# Side-chain changes in a minibinder against a helix-turn-helix protein

The target was a helix-turn-helix protein from Eubacteriales, possibly a single domain of it. Its binding site spanned helix, strand and loop, with hydrophobic side chains among charged ones.

Target sequence: MIKIHLSKILGEKRMSQAELARITNIRPNTISEIYNELIERINLEHLDKICEVLNCDVADLIEHIPNKRR

Starting binder, 84 residues: MSEEEKRIIKIFRYFAKLFKKIAKDDPEDAEEYYQFALELEKAIDEFRSLEELKKIEQLVALGLAKLTGDEEEFEKLKEKYRNS

Folding the sequences together gives this model.
């Protein structure tokens, strides 16, 4: 399972989704989908822009949690 | 190489390391994840243009589709990657 920590990082930085969308020039709906972990496909250009703006590594944003479905 | 390209290459290297870690943690699919990592590292080392960057991006997308269990997306990307 892929965990996306955007909500955590935005909270730590005290930055809103709208502010992030404005600075990255990513559509607000796309930011909302990432924030709520509703994104089905990961756009690497979006990851680059988000990590640049938030001054974080991709490792801080995306985490692999072993997927055990039993 | 531009600063943008350098940042994107760092992201690709992260995913190569991630797939290697998953291969060690998941013996059932280990060989497939390890192959994704090797192909990704080779593509990064041989990178010379933005067009090759798109192929590297496809490799990451393919590995992620496998990881998330999106079989429809995985098969679609697998065919697209083989044709590129």
């Amino acid at each position: 399972m892929i965990k996306i920590h955007l909500s955590k990082i935005l909270g730590e930085k005290r930055m809103s989704q709208a502010e992030l969308a404005r600075i990255t020039n990513i559509r607000p709906n796309t930011i909302s989908e990432i924030y709520n972990e509703l994104i089905e496909r990961i756009n690497l250009e979006h990851l680059d822009k988000i990590c640049e703006v938030l001054n974080c590594d991709v490792a801080d944003l995306i985490e692999h949690i072993p997927n055990k479905r039993r | 190489m531009s600063e943008e390209e350098k940042r994107i290459i760092k992201i690709f290297r992260y995913f190569a390391k991630l797939f290697k870690k998953i291969a060690k943690d998941d013996p059932e699919d280990a060989e497939e994840y390890y192959q994704f990592a090797l192909e990704l590292e080779k593509a990064i080392d041989e990178f010379r243009s933005l067009e090759e960057l798109k192929k590297i991006e496809q490799l990451v997308a393919l590995g992620l589709a496998k990881l998330t269990g999106d079989e429809e997306e995985f098969e679609k990307l697998k065919e697209k990657y083989r044709n590129s």

At the start, binder helix 1 lay against target residues including L44, D48, V58 and H64. Helix 3 met target I2, I42, L44 and H64, and helix 4 reached R41. All structures and effects here are model predictions, untested by experiment. Each variant was made from the best design so far, called the parent, and compared with it.

## 1. R7→E + I22→S

The predicted effect of R7→E + I22→S was negative. In the parent, R7 formed salt bridges with target D48 and E52, and I22 rested on target H64. The model could not place the variant reliably. Charge repulsion and lost packing were both plausible causes, and neither change was kept.

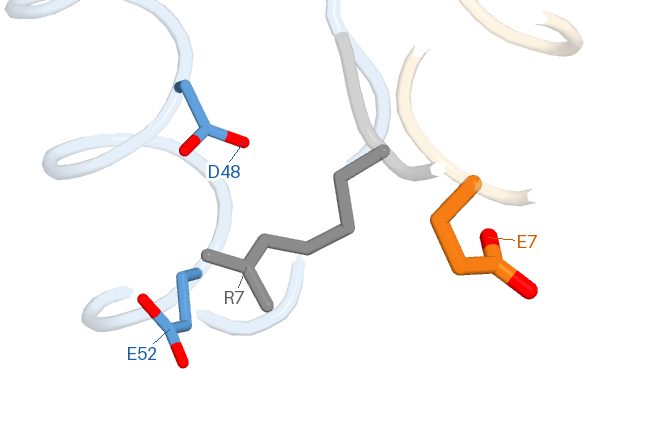
R7→E laid onto the parent's pose near target D48 and E52, with the old side chain gray, the new one orange and target residues blue. In every panel, a dashed line is a polar contact in that particular model; the text counts only contacts that most of the models share.

## 2. V60→I + A61→S

V60→I + A61→S made binding more likely, by the model, and gave a new parent. The larger isoleucine kept valine's contact with target L44 and also reached I42. Serine hydrogen-bonded to the target's I42 backbone, whereas alanine had made no lasting contact. Binder L53 and E57 gained contacts too, and either change could have been responsible.

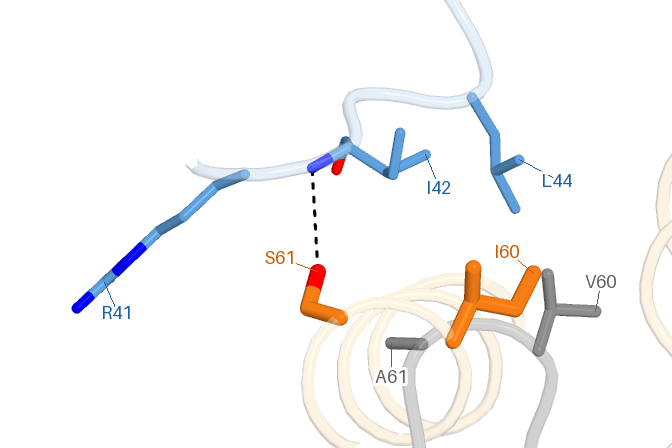
V60→I + A61→S beside target R41, I42 and L44.

## 3. Y14→F + K21→Q

Y14→F + K21→Q had a positive predicted effect, and both were carried forward. Without its hydroxyl, the ring traded a hydrogen bond to the backbone of target I62 for packing against that residue, while staying on V58 and A59. Binder position 21 only grazed target H64, before and after.

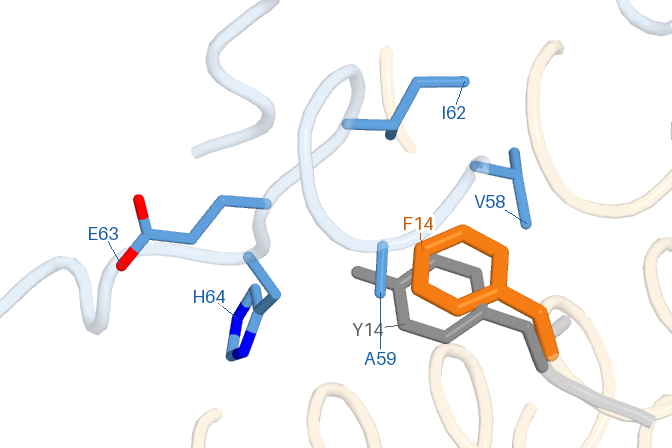
Y14→F among target V58, A59, I62, E63 and H64.

## 4. E57→N + E75→K

With E57→N + E75→K, the prediction was essentially unchanged, so the parent stayed. Binder E57 had touched target I42, N43 and L44 and hydrogen-bonded to the L44 backbone; asparagine kept only the L44 packing. Binder position 75 made no regular contact in either form. The hydrogen bond therefore seemed dispensable here.

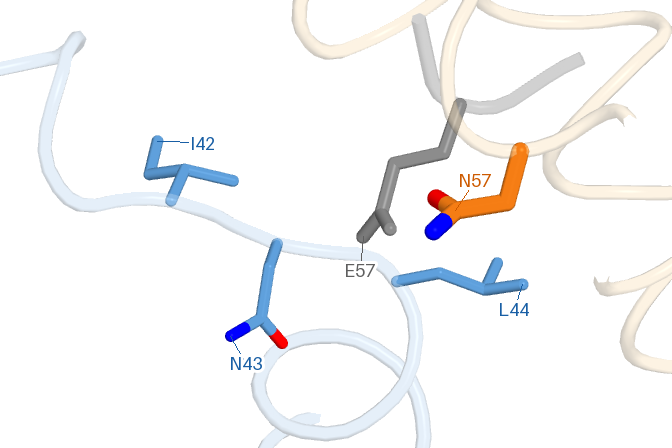
E57→N next to target I42, N43 and L44.

## 5. F14→L + D25→N

By the model, F14→L + D25→N left the design much less likely to bind, and the pair was dropped. Binder F14 had covered target V58, A59 and I62, while D25 met target H64 and P66 and hydrogen-bonded to the N67 backbone. No dependable complex emerged. Leucine may have replaced the broad ring poorly, though D25→N could also have contributed.

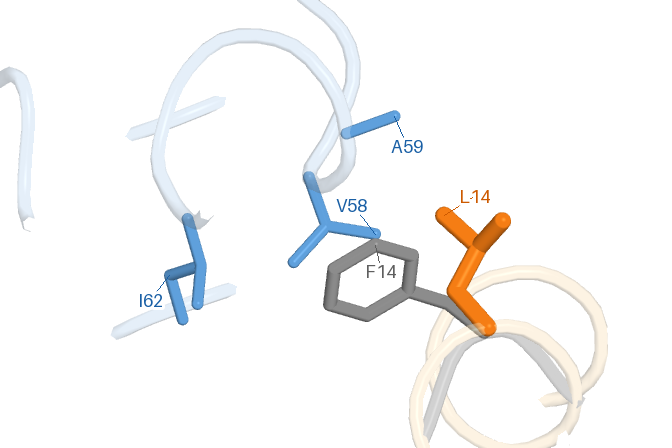
F14→L overlaid on the parent's pose, with target V58, A59 and I62.

## 6. R7→P + F12→Y

For R7→P + F12→Y the predicted effect was negative, and the parent was retained. Proline gave up arginine's salt bridge to target D48 and, lacking a backbone NH, may have disturbed helix 1. Tyrosine lay against target L44 as phenylalanine had. Binder E57 also lost its hydrogen bond, and I60 its contact with target I42.

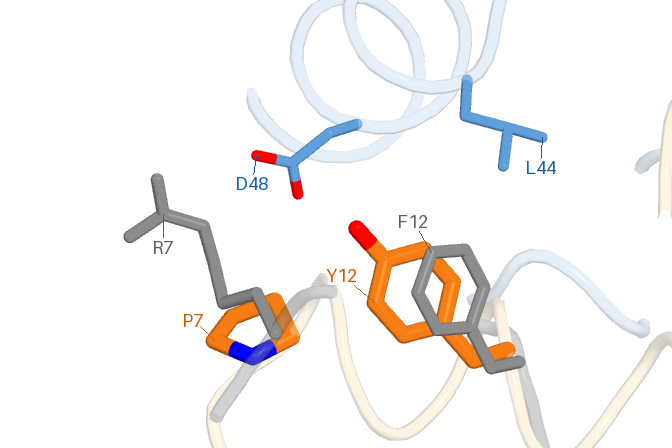
R7→P + F12→Y with target L44 and D48.

## 7. L64→R + K80→S

The model judged L64→R + K80→S less likely to bind, so it was set aside. Leucine's packing on target I42 gave way to a hydrogen bond from arginine to the target's I39 backbone. Serine removed a positive charge near target R41. That relief should have been welcome, which suggested, without isolating it, a cost from losing the leucine.

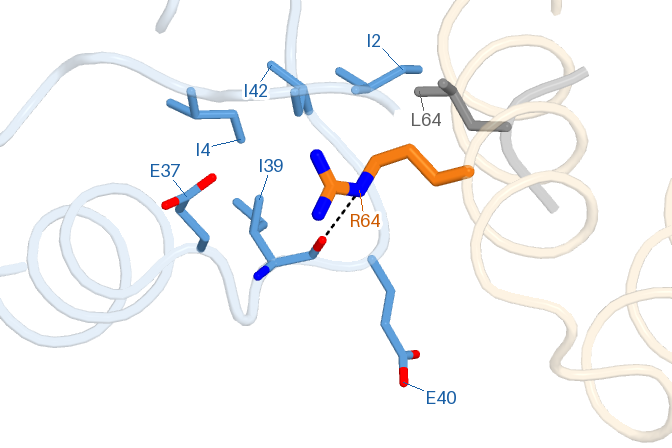
L64→R amid target I2, I4, E37, I39, E40 and I42.

## 8. Q21→K

The reversal Q21→K was about neutral in the model, and glutamine stayed. Either side chain merely brushed target H64. This implied that the gain in variant 3 came from Y14→F, perhaps because a wholly nonpolar ring better suited that hydrophobic patch.

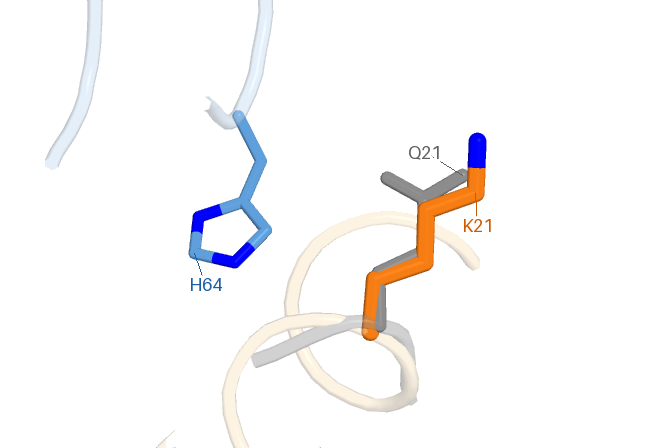
Q21→K near target H64.

## 9. F14→I + Q58→E

F14→I + Q58→E had a strongly negative predicted effect and was discarded. The binding arrangement became uncertain. Binder Q58 had had no steady target partner, so suspicion fell on losing the ring over target V58, A59 and I62. This agreed with variant 5, although both carried a second change.

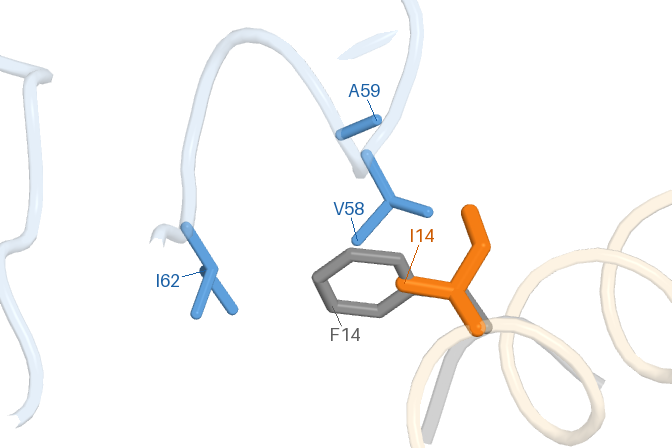
F14→I placed on the parent's pose, beside target V58, A59 and I62.

## 10. I11→E + Q21→F

Modelled binding became far less likely with I11→E + Q21→F, and the parent stood. Binder I11 had nestled against target L47, D48 and V58, while Q21 scarcely reached target H64. The variant had no trustworthy placement. Burying a carboxylate among hydrophobic residues and beside an aspartate was the likelier problem.

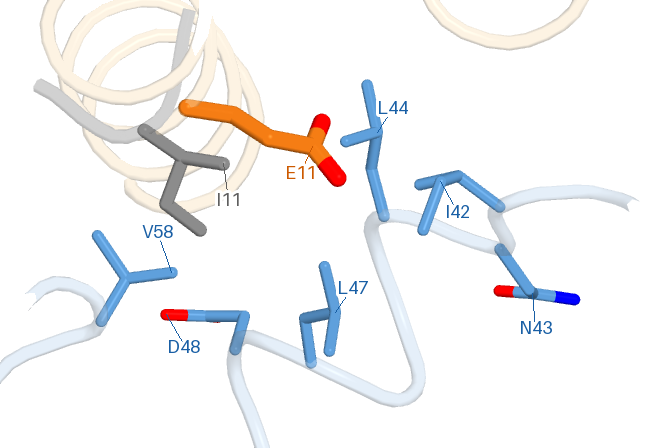
I11→E superimposed on the parent's pose, with target residues including L44, L47, D48 and V58.

## 11. E73→Q

E73→Q made little difference to the prediction and was not adopted. Glutamate had only marginal contact with target R41 in this parent, and glutamine had none that lasted, so there was apparently little to lose.

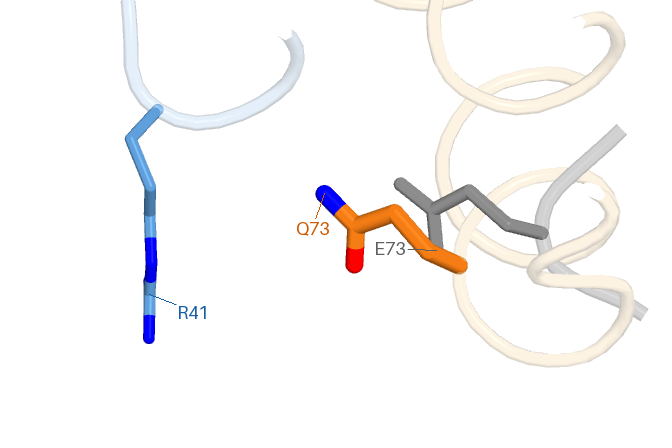
E73→Q and target R41.

## 12. L67→A + K80→E

The predicted effect of L67→A + K80→E was positive, making this the parent. At binder position 80, a like charge near target R41 became a salt bridge. Alanine largely withdrew from target I2, as did binder L18, but binder L64 and T68 gained contact with it. The charge reversal offered a natural explanation, though repacking may have shared in the gain.

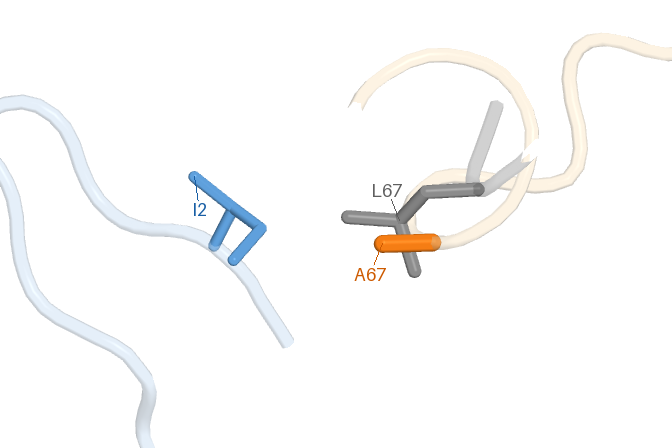
L67→A beside target I2.

## 13. Q58→I

Q58→I raised the modelled likelihood of binding and was kept. Neither side chain made sustained contact with the target, so the contacts did not explain the result.

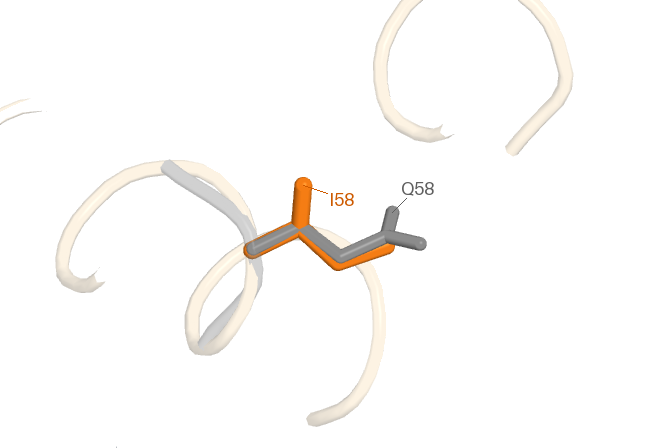
Q58→I, with no target residue near enough to draw.

## 14. E57→K + S61→E

E57→K + S61→E was strongly negative in the prediction and went no further. Lysine formed a salt bridge with target E45, and glutamate another with target R41. However, the hydrogen bonds to the target backbone at L44 and I42 disappeared, and binder I8 and I11 came off L44. The new charge pairs apparently could not make up for that close fit.

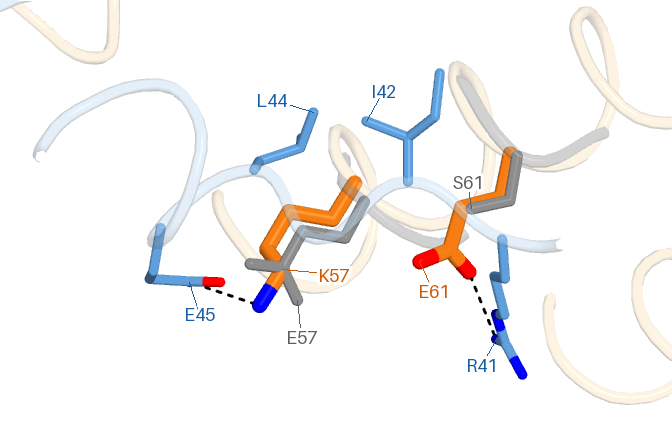
E57→K + S61→E near target R41, I42, L44 and E45, with the parent laid onto the new pose.

## 15. E57→I + I60→W

With E57→I + I60→W, the design was less likely to bind, by the model, and the parent remained. Isoleucine still touched target L44 but lost the backbone hydrogen bond. Tryptophan added target L47 to its position's contacts with I42 and L44, while binder S61 lost its bond to the I42 backbone. The bulky ring may have shifted helix 3.

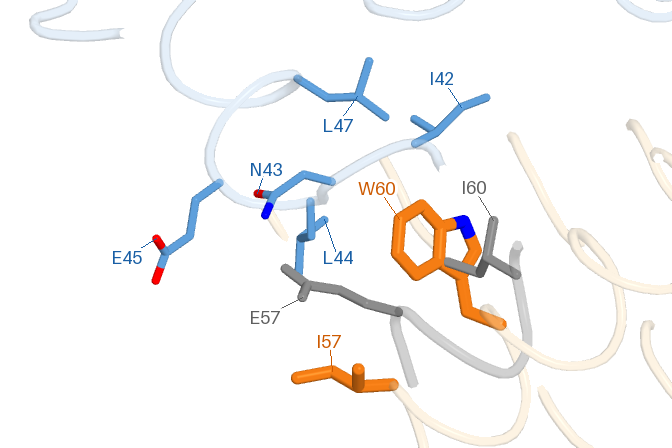
E57→I + I60→W against target I42, N43, L44, E45 and L47.

## 16. R7→P + I22→R

A large negative predicted effect followed R7→P + I22→R, and neither was retained. Binder R22 kept isoleucine's packing on target H64 and added a hydrogen bond, but proline again forfeited the salt bridge to target D48. Binder I11 also left target L44. Proline was a suspect shared with variant 6, though the steeper fall could have involved R22 or the different parent.

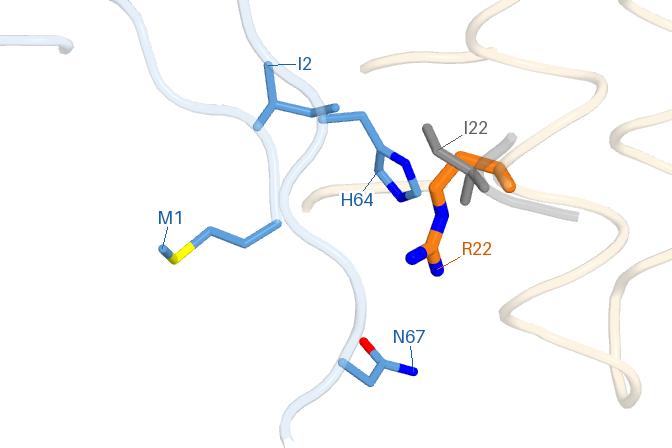
I22→R with target M1, I2, H64 and N67.

## 17. E4→K + F12→G

E4→K + F12→G had a positive predicted effect, and both were kept. Binder E4 had sat near the like charges of target E45 and D48, whereas lysine lay against E45 and formed a salt bridge. Glycine gave up phenylalanine's contact with target L44. Better charge matching plausibly outweighed that loss, but the changes were not tried separately.

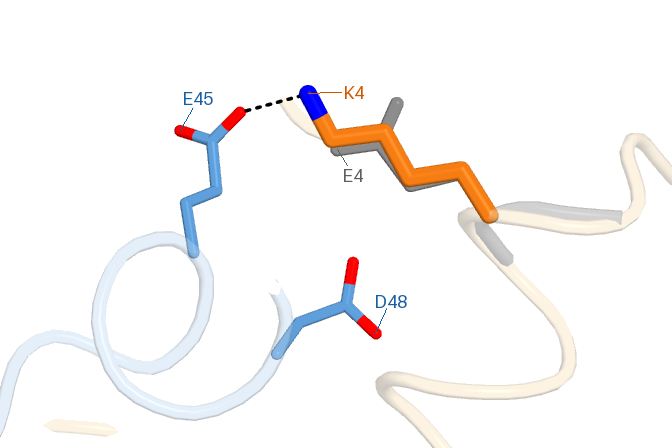
E4→K near target E45 and D48.

## The final design and what the target favored

Variant 17 was the best overall, far more likely to bind than the start, by the model. It carried E4→K + F12→G + Y14→F + K21→Q + Q58→I + V60→I + A61→S + L67→A + K80→E.

Final sequence: MSEKEKRIIKIGRFFAKLFKQIAKDDPEDAEEYYQFALELEKAIDEFRSLEELKKIEILISLGLAKATGDEEEFEKLKEEYRNS

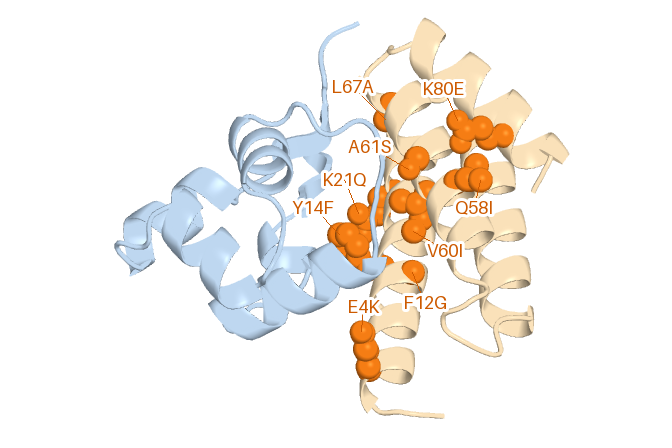
The whole final complex, with the target pale blue, the binder pale orange and side chains that differ from the start as orange spheres.

Since most changes came in pairs, preferences at single positions were largely inferred. The predictions favored a hydrophobic center: binder I11 and F15 on target L47, phenylalanine at binder position 14 over target V58, A59 and I62, and aliphatic I60 and L64 on target I42. Beside these, the binder's small S61 bonded to the target backbone, and its L18, I22 and D25 met target H64. Isoleucine was preferred to glutamine at binder position 58 for no evident reason.

Around that center, the predictions favored complementary charges: positive binder residues at 4 and 7 facing target E45 and D48, and a negative one at 80 facing target R41. They disfavored designs with aliphatic replacements at binder position 14, charge at 11 or 64, proline or glutamate at 7, tryptophan at 60, or salt bridges gained at 57 and 61 at the expense of close packing and backbone contact.